Mutating a nanobody against a DUF4833 domain protein

The starting design is a 115-residue nanobody (VHH) modelled against a DUF4833 domain-containing protein from Thraustochytriaceae. All structures here are computed, and every change in binding is a prediction about the interface, not a measurement.

Target: MPTKDRFAGAMPAGATSEELQSTFCGKNVLFYIERSNNSNAVIYEANVGADGKLVTEEPVKVYWILYARKPIVEEGLTMIERNTAYGSKTSPLPAKGEGHFEIALSALPEKKIHVYQDEAGELHATTEIEGSEKELLHVFVENTSFMGIPKVKHIDIKGRSPDGNLSVERKMA

Starting nanobody: QVQLVESGGGLVQAGGSLRLSCAASGFTISDYTAAWYRQAPGKEREWVAAISDFLDVTKYADSVKGRFTISRDNAKNTVYLQMNSLKPEDTAVYYCYVTNGDEYWGQGTQVTVSA

Predicted complex (target, then binder):
Amino acid sequence: MPTKDRFAGAMPAGATSEELQSTFCGKNVLFYIERSNNSNAVIYEANVGADGKLVTEEPVKVYWILYARKPIVEEGLTMIERNTAYGSKTSPLPAKGEGHFEIALSALPEKKIHVYQDEAGELHATTEIEGSEKELLHVFVENTSFMGIPKVKHIDIKGRSPDGNLSVERKMA
Amino acid sequence: QVQLVESGGGLVQAGGSLRLSCAASGFTISDYTAAWYRQAPGKEREWVAAISDFLDVTKYADSVKGRFTISRDNAKNTVYLQMNSLKPEDTAVYYCYVTNGDEYWGQGTQVTVSA
Repeated sequence: MPTKDRFAGAMPAGATSEELQSTFCGKNVLFYIERSNNSNAVIYEANVGADGKLVTEEPVKVYWILYARKPIVEEGLTMIERNTAYGSKTSPLPAKGEGHFEIALSALPEKKIHVYQDEAGELHATTEIEGSEKELLHVFVENTSFMGIPKVKHIDIKGRSPDGNLSVERKMA
Repeated sequence: QVQLVESGGGLVQAGGSLRLSCAASGFTISDYTAAWYRQAPGKEREWVAAISDFLDVTKYADSVKGRFTISRDNAKNTVYLQMNSLKPEDTAVYYCYVTNGDEYWGQGTQVTVSA
């Protein structure tokens, strides 16, 4: 599946969907994290060097797009955000060959994400979703407790199987 | 009007305990990653503890692990720092900090630990 079509049919319709599409245009976005808090998103973008290959020391760039601001802006992660939640620890995967990396999120280190560039040059981020490895697209974090009635905190991990079907795995807090 | 107000600082003997509070007004504190920083006279401000807007995951500086606990009470819109087994080296102004792309700092509360 081509990288430019990675999110086809996987984004919700509406103004936020249009903003996501326009700000992702021309970038190698692998997946993103949204939280129930607001529309701001943490973007995980493949870091491709001038040679067209993933940069070995930092194959994934992580940053905010602040959709809640007017105008929309990009911001780097603060040290606290990197260390506590959204930062990624990257390890090479030499058994899989050059250009393959494992990513572990600071807040969810047990959910390993495989980032690689295939032989055709296509960029991938995959993780286990509902028992099998799928293309990771979106992580939604439900943080919000409703006033006086607690919501159950959870994470929805959305991916696409090789046959093109979407899957969502919910992980309870 | 957005505000963070720290309280609970004071003078305590080494080995004692204090609980700092950071009350938010004008916004919902659980929407943010929250942290405590501290600054001793003549030193740089240093990070102490954080609680994330990613399911309340917590992290601590090595110097305070096992002694300090960060927590959040959403009903009171407040973040806490429980400080146990205090040492003279913990003497500092403690600052509450929140971020979700926007950043806000509290005014600070003094903690003094006597030998």

Numbering runs sequentially along each chain, with no antibody scheme. The nanobody's CDR2 makes extensive contact: Phe54 sits among the target's Ile33, Tyr86, Ala107, Leu108, Val141 and Ile155, flanked by its own Asp53 and Leu55. Framework residues Tyr37 and Trp47 cover Ile80 on a target helix, CDR1 meets the target's Asn37, and CDR3 reaches Arg69, Thr78 and Glu81. Below, the mutated residues are always the nanobody's.

The first mutant is N100V, in CDR3, where Asn100 only grazes target residues including Trp64, Leu66 and Glu81. Predicted affinity rises, and this becomes the best design so far. Val100 makes just faint contact with the target's Arg69 and Glu81, so the contacts don't explain the gain. A compact nonpolar side chain may suit this partly hydrophobic neighborhood better than an amide.

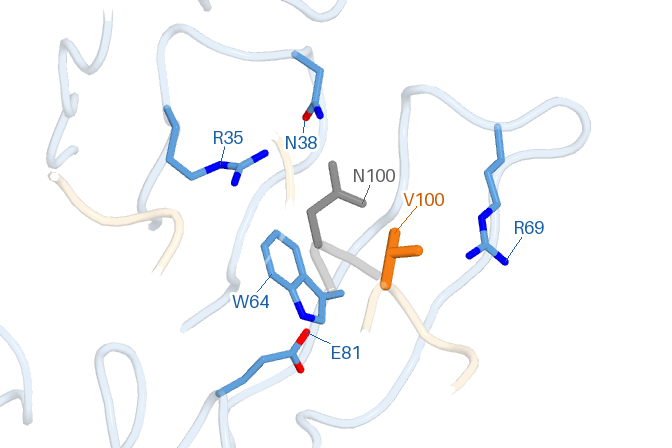
N100V, with the old side chain in gray, the new one in orange, and target residues Arg35, Asn38, Trp64, Arg69 and Glu81 in blue. Only one of the repeated predictions is pictured each time, with dashes for its possible hydrogen bonds; the text follows the consensus of the predictions, so the two can differ.

G101D changes the neighboring glycine, which lightly brushes the target's Glu75 and Glu81. The mutation is expected to hurt. Asp101 gains a backbone hydrogen bond to the target's Arg69, but the nanobody's Thr99 loses its packing against Glu81. The loop may depend on glycine's flexibility.

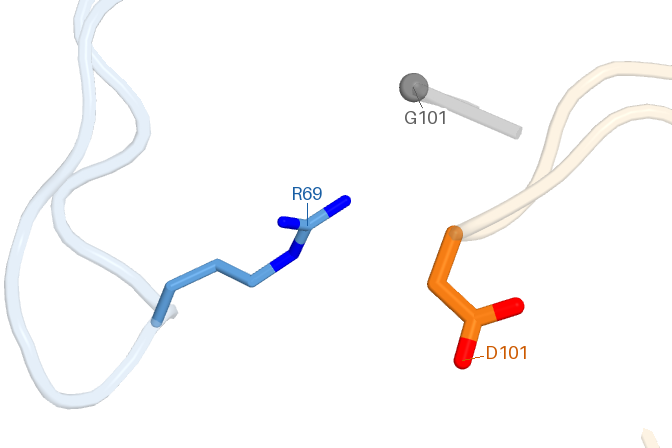
G101D by the target's Arg69, with the old binder laid onto the new pose.

D53N/G101D pairs that mutation with one in CDR2, where Asp53 has a salt bridge to the target's Arg35, a hydrogen bond to Tyr86 and a backbone hydrogen bond to Asn143. This mutant comes out far behind in the prediction. Asn53 keeps only the bond to Tyr86, and Asp101 scarcely reaches Arg69. Since G101D alone costs less, losing the charge opposite Arg35 probably adds to the damage.

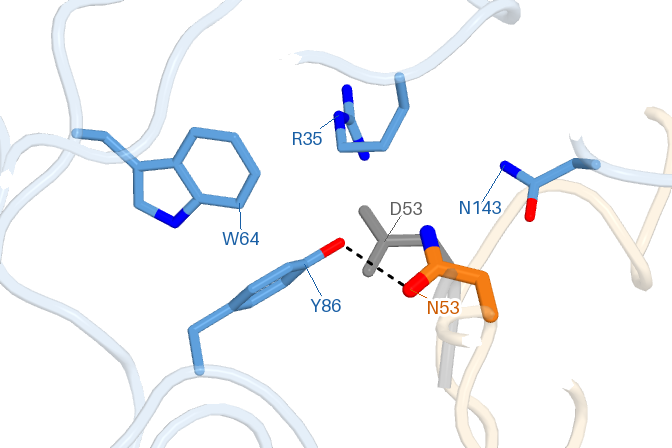
D53N with target residues Arg35, Trp64, Tyr86 and Asn143.

Y97E/G101Y replaces Tyr97, which rests against the target's Ile80, along with the lightly contacting Gly101. The pair is predicted to be very harmful, and the model cannot place the nanobody reliably. A charge beside Ile80 and a bulky ring in place of glycine are both plausible causes.

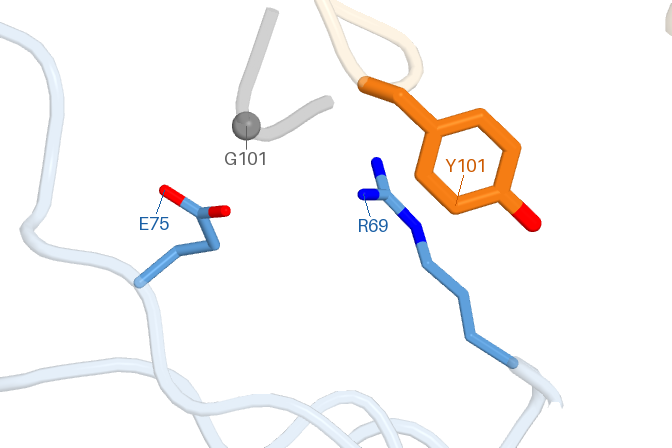
G101Y near the target's Arg69 and Glu75, with the variant laid onto the earlier design's pose.

D53Y puts an aromatic ring in place of the aspartate that bonds with the target's Arg35, Tyr86 and Asn143. It is much less likely to bind, by the model, which finds no convincing arrangement. Tyrosine cannot form the salt bridge and is probably too large for the site.

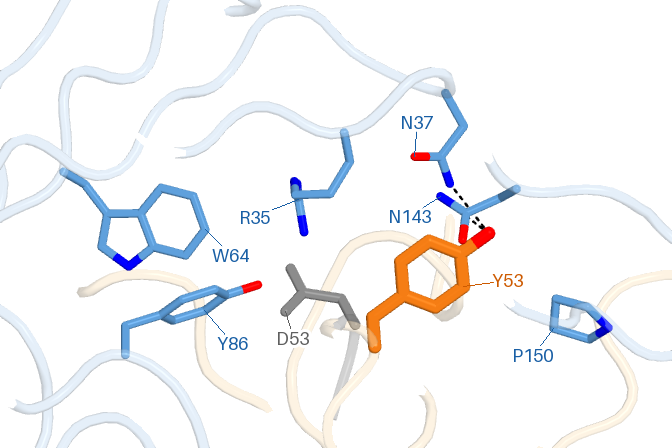
D53Y with target residues Arg35, Asn37, Trp64, Tyr86, Asn143 and Pro150.

S52T/D56H alters two CDR2 residues: Ser52 skims the target's Thr84 and Ala85, and Asp56 has a salt bridge to Lys153. Predicted affinity falls sharply. Thr52 sits more snugly against Thr84 and Ala85, while His56 trades the salt bridge for a hydrogen bond to Asn143 and contact with Pro150 and Lys151. Meanwhile the nanobody's Asp53 loses its backbone bond to Asn143, and Phe54 loses Ile155. The new contacts seem a poor exchange for disturbing this loop, though neither mutation is tested alone.

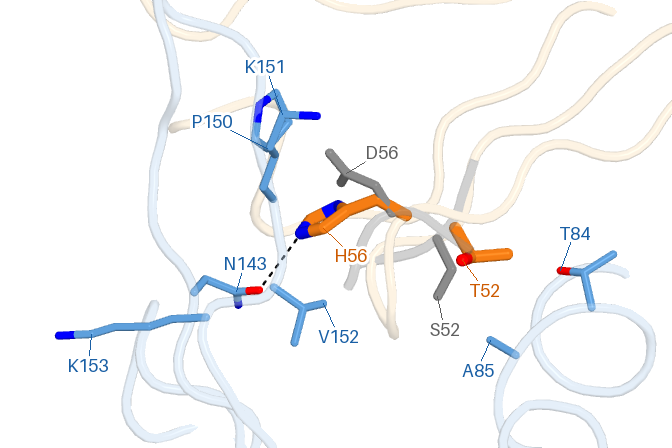
S52T/D56H with target residues including Thr84, Ala85, Asn143, Pro150, Lys151 and Lys153.

T33S/A50G trims Thr33 in CDR1, which leans on the target's Ile80, and Ala50 in CDR2, which just reaches Ile80 and Thr84. This is expected to hurt badly, and no dependable pose emerges. Each mutation removes a methyl group, perhaps leaving the target helix poorly cradled.

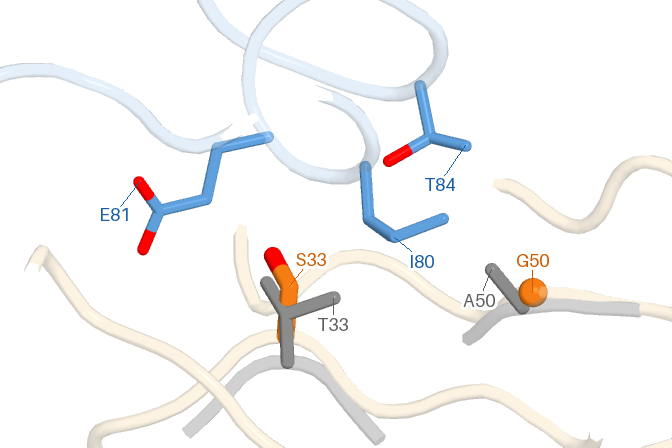
T33S/A50G with the target's Ile80, Glu81 and Thr84.

D31T/G101N changes Asp31 in CDR1, loosely adjacent to the target's Arg35, Asn37 and Asn38, and Gly101, near Glu75 and Glu81. The prediction puts it far behind. Thr31 makes a backbone hydrogen bond to Arg35, and Asn101 only grazes Arg69 and Glu75. Elsewhere, the nanobody's Ser30 and Asp53 lose their backbone bonds to Asn37 and Asn143, and Leu55 loses Val141, which may outweigh the gains.

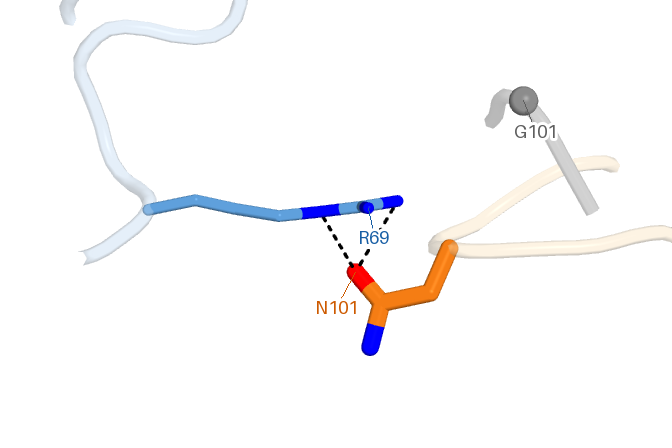
G101N from the double mutant by the target's Arg69, with the old binder laid onto the new pose.

D53E/L55I lengthens Asp53, the partner of the target's Arg35, and reshapes Leu55, which lies against Val141, Lys153 and Ile155 and bonds to Asn143 through its backbone. Predicted affinity drops steeply, leaving no trustworthy pose. Both mutations preserve chemical character, so exact length or branching probably matters in at least one of these places.

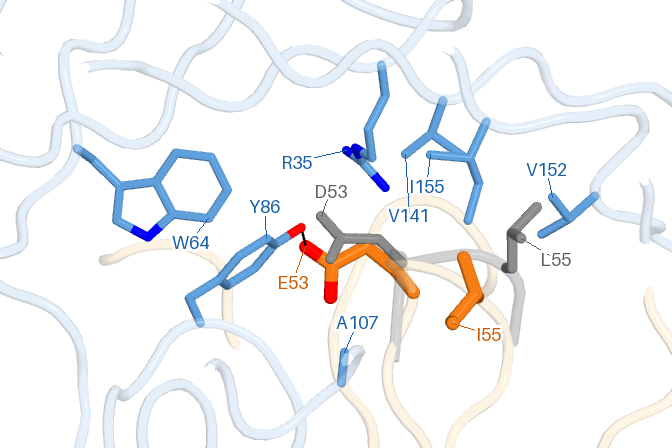
D53E/L55I with target residues including Arg35, Tyr86, Val141 and Ile155.

T33D/T99H replaces Thr33, against the target's Ile80, and Thr99, against Thr78 and Glu81. The model rates this mutant far less likely to bind and cannot settle on a placement. Aspartate would bring a charge near hydrophobic Ile80 and acidic Glu81, and histidine may crowd the helix; either could be responsible.

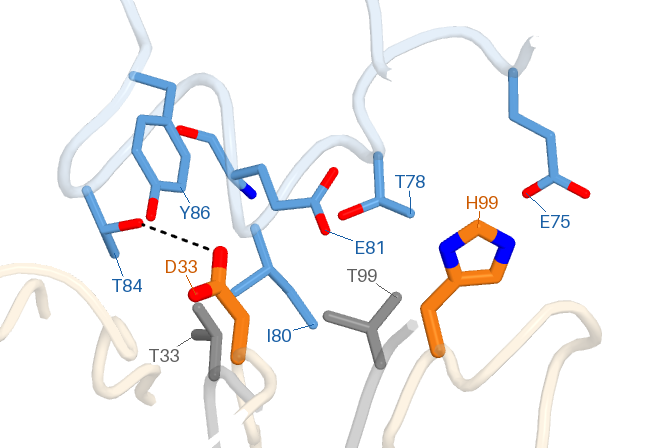
T33D/T99H with target residues including Thr78, Ile80, Glu81 and Thr84.

G101N by itself gives an amide to the glycine beside the target's Glu75 and Glu81. It is predicted to be harmful, though less so than with D31T, suggesting that D31T has its own cost. Asn101 rests against the target's Arg69 and hydrogen bonds to it, so the contacts don't account for the decline. As with aspartate, losing glycine's backbone freedom might.

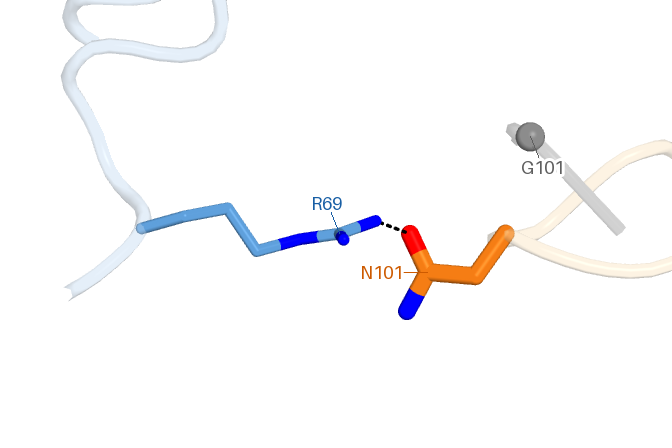
G101N by the target's Arg69, with the old binder laid onto the new pose.

L55P swaps the leucine that contacts the target's Val141, Asn143, Lys153 and Ile155. It comes out far behind in the prediction. The pose shifts, and Pro55 lies against Ala107 instead. Proline is shorter, restricts the backbone and has no amide hydrogen to donate, so it probably cannot reproduce leucine's fit.

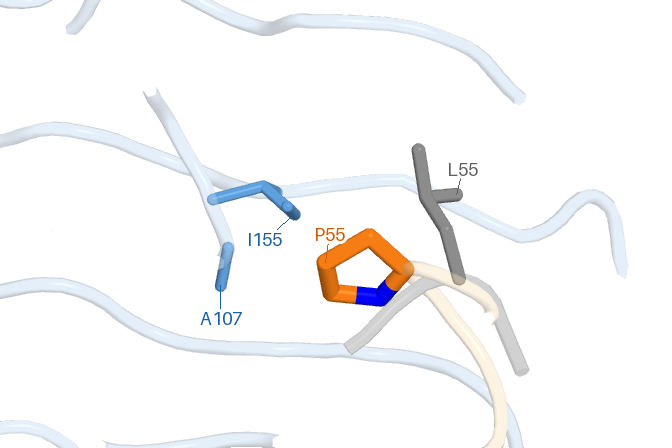
L55P with the target's Ala107 and Ile155, the old binder laid onto the new pose.

V57I/D102N enlarges Val57 in CDR2, which hardly reaches the target's Thr84 and Ala107, and neutralizes Asp102 in CDR3, now only marginally in contact with Arg69. The pair is expected to help, and both join N100V in the best design so far. Ile57 settles against Ala107, while Asn102 stays marginal. The extra carbon may fill a small gap, but the two contributions cannot be separated.

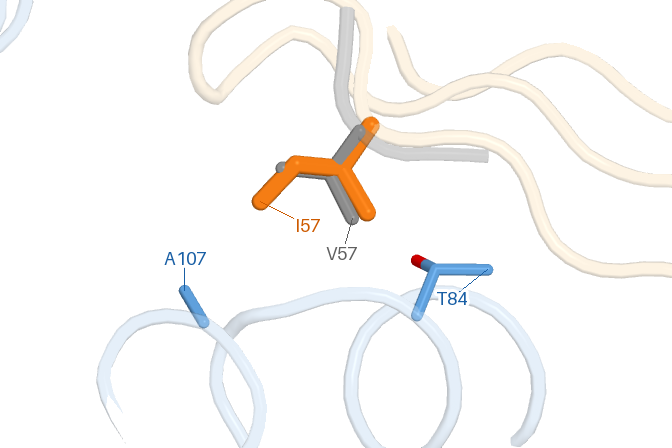
V57I with the target's Thr84 and Ala107.

V100T puts a hydroxyl on Val100, which in the updated design lies against the target's Trp64 and makes a backbone hydrogen bond to Glu81. Predicted affinity falls. Thr100 bonds through its backbone to Arg69 instead, and the nanobody's Thr99 and Gly101 lose hydrogen bonds to Thr78 and Glu81. Threonine is nearly valine's shape, and asparagine also trails valine, so this position seems to prefer a nonpolar side chain.

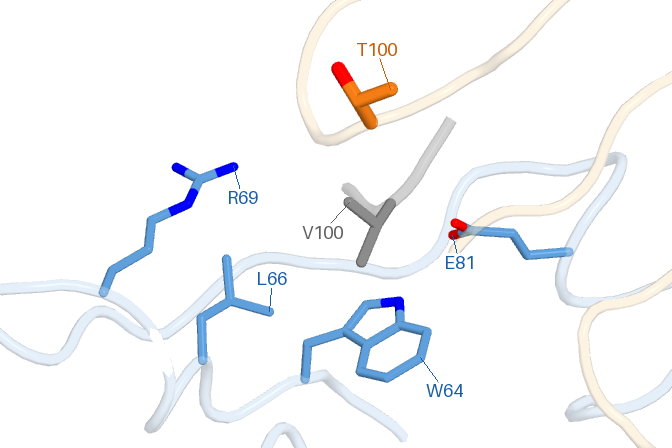
V100T with target residues Trp64, Leu66, Arg69 and Glu81.

T33G removes the side chain of Thr33, now only lightly touching the target's Ile80, Glu81 and Thr84. The mutation is predicted to be very harmful, with no reliable pose. Such slight contacts don't explain so large an effect; threonine may instead support the nanobody's own local shape.

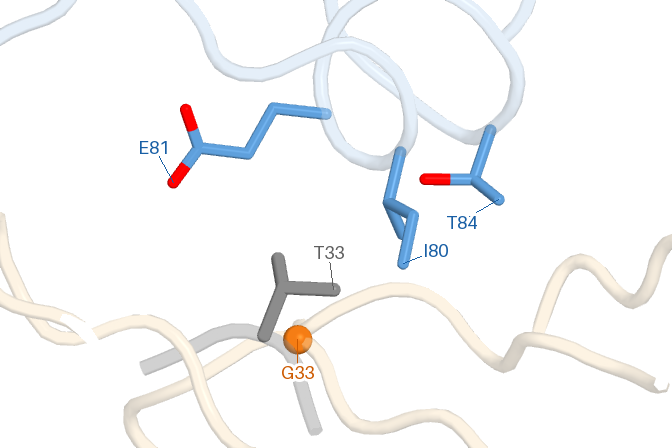
T33G with the target's Ile80, Glu81 and Thr84.

The best design overall is V57I/N100V/D102N. It has a confidently modelled interface and comes out far ahead of the starting design in the prediction.

Final nanobody: QVQLVESGGGLVQAGGSLRLSCAASGFTISDYTAAWYRQAPGKEREWVAAISDFLDITKYADSVKGRFTISRDNAKNTVYLQMNSLKPEDTAVYYCYVTVGNEYWGQGTQVTVSA

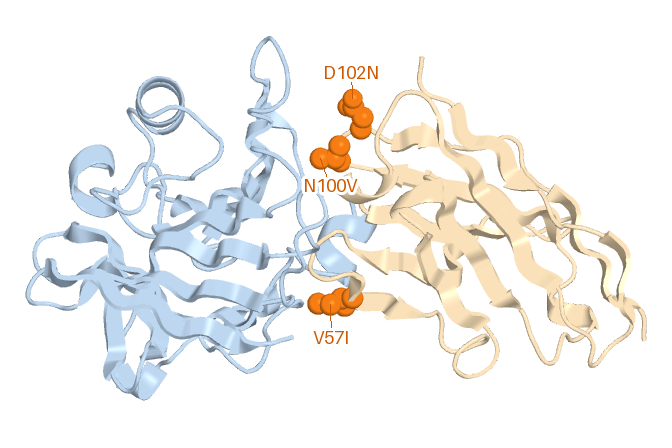
The final complex, with the target in pale blue, the binder in pale orange and the side chains that differ from the start as orange spheres.

Against this target, the predictions favor keeping the center of CDR2 intact: Asp53 with its short acidic side chain at the target's Arg35 and Tyr86, Phe54 in the hydrophobic pocket, and Leu55 against Val141 and Ile155. The nanobody's Tyr37, Trp47 and Tyr97 cover the target's Ile80, although Phe54, Tyr37 and Trp47 are never varied, so their importance is inferred from contacts. In CDR3, the predictions favor nonpolar Val100 against the target's Trp64 and glycine at 101, with Thr99 retained beside Thr78 and Glu81. Ile57, against the target's Ala107, is favored together with Asn102. They argue against replacing Asp53, shrinking Thr33, putting proline at 55, making position 100 polar, or adding a side chain at 101, even one that reaches the target's Arg69.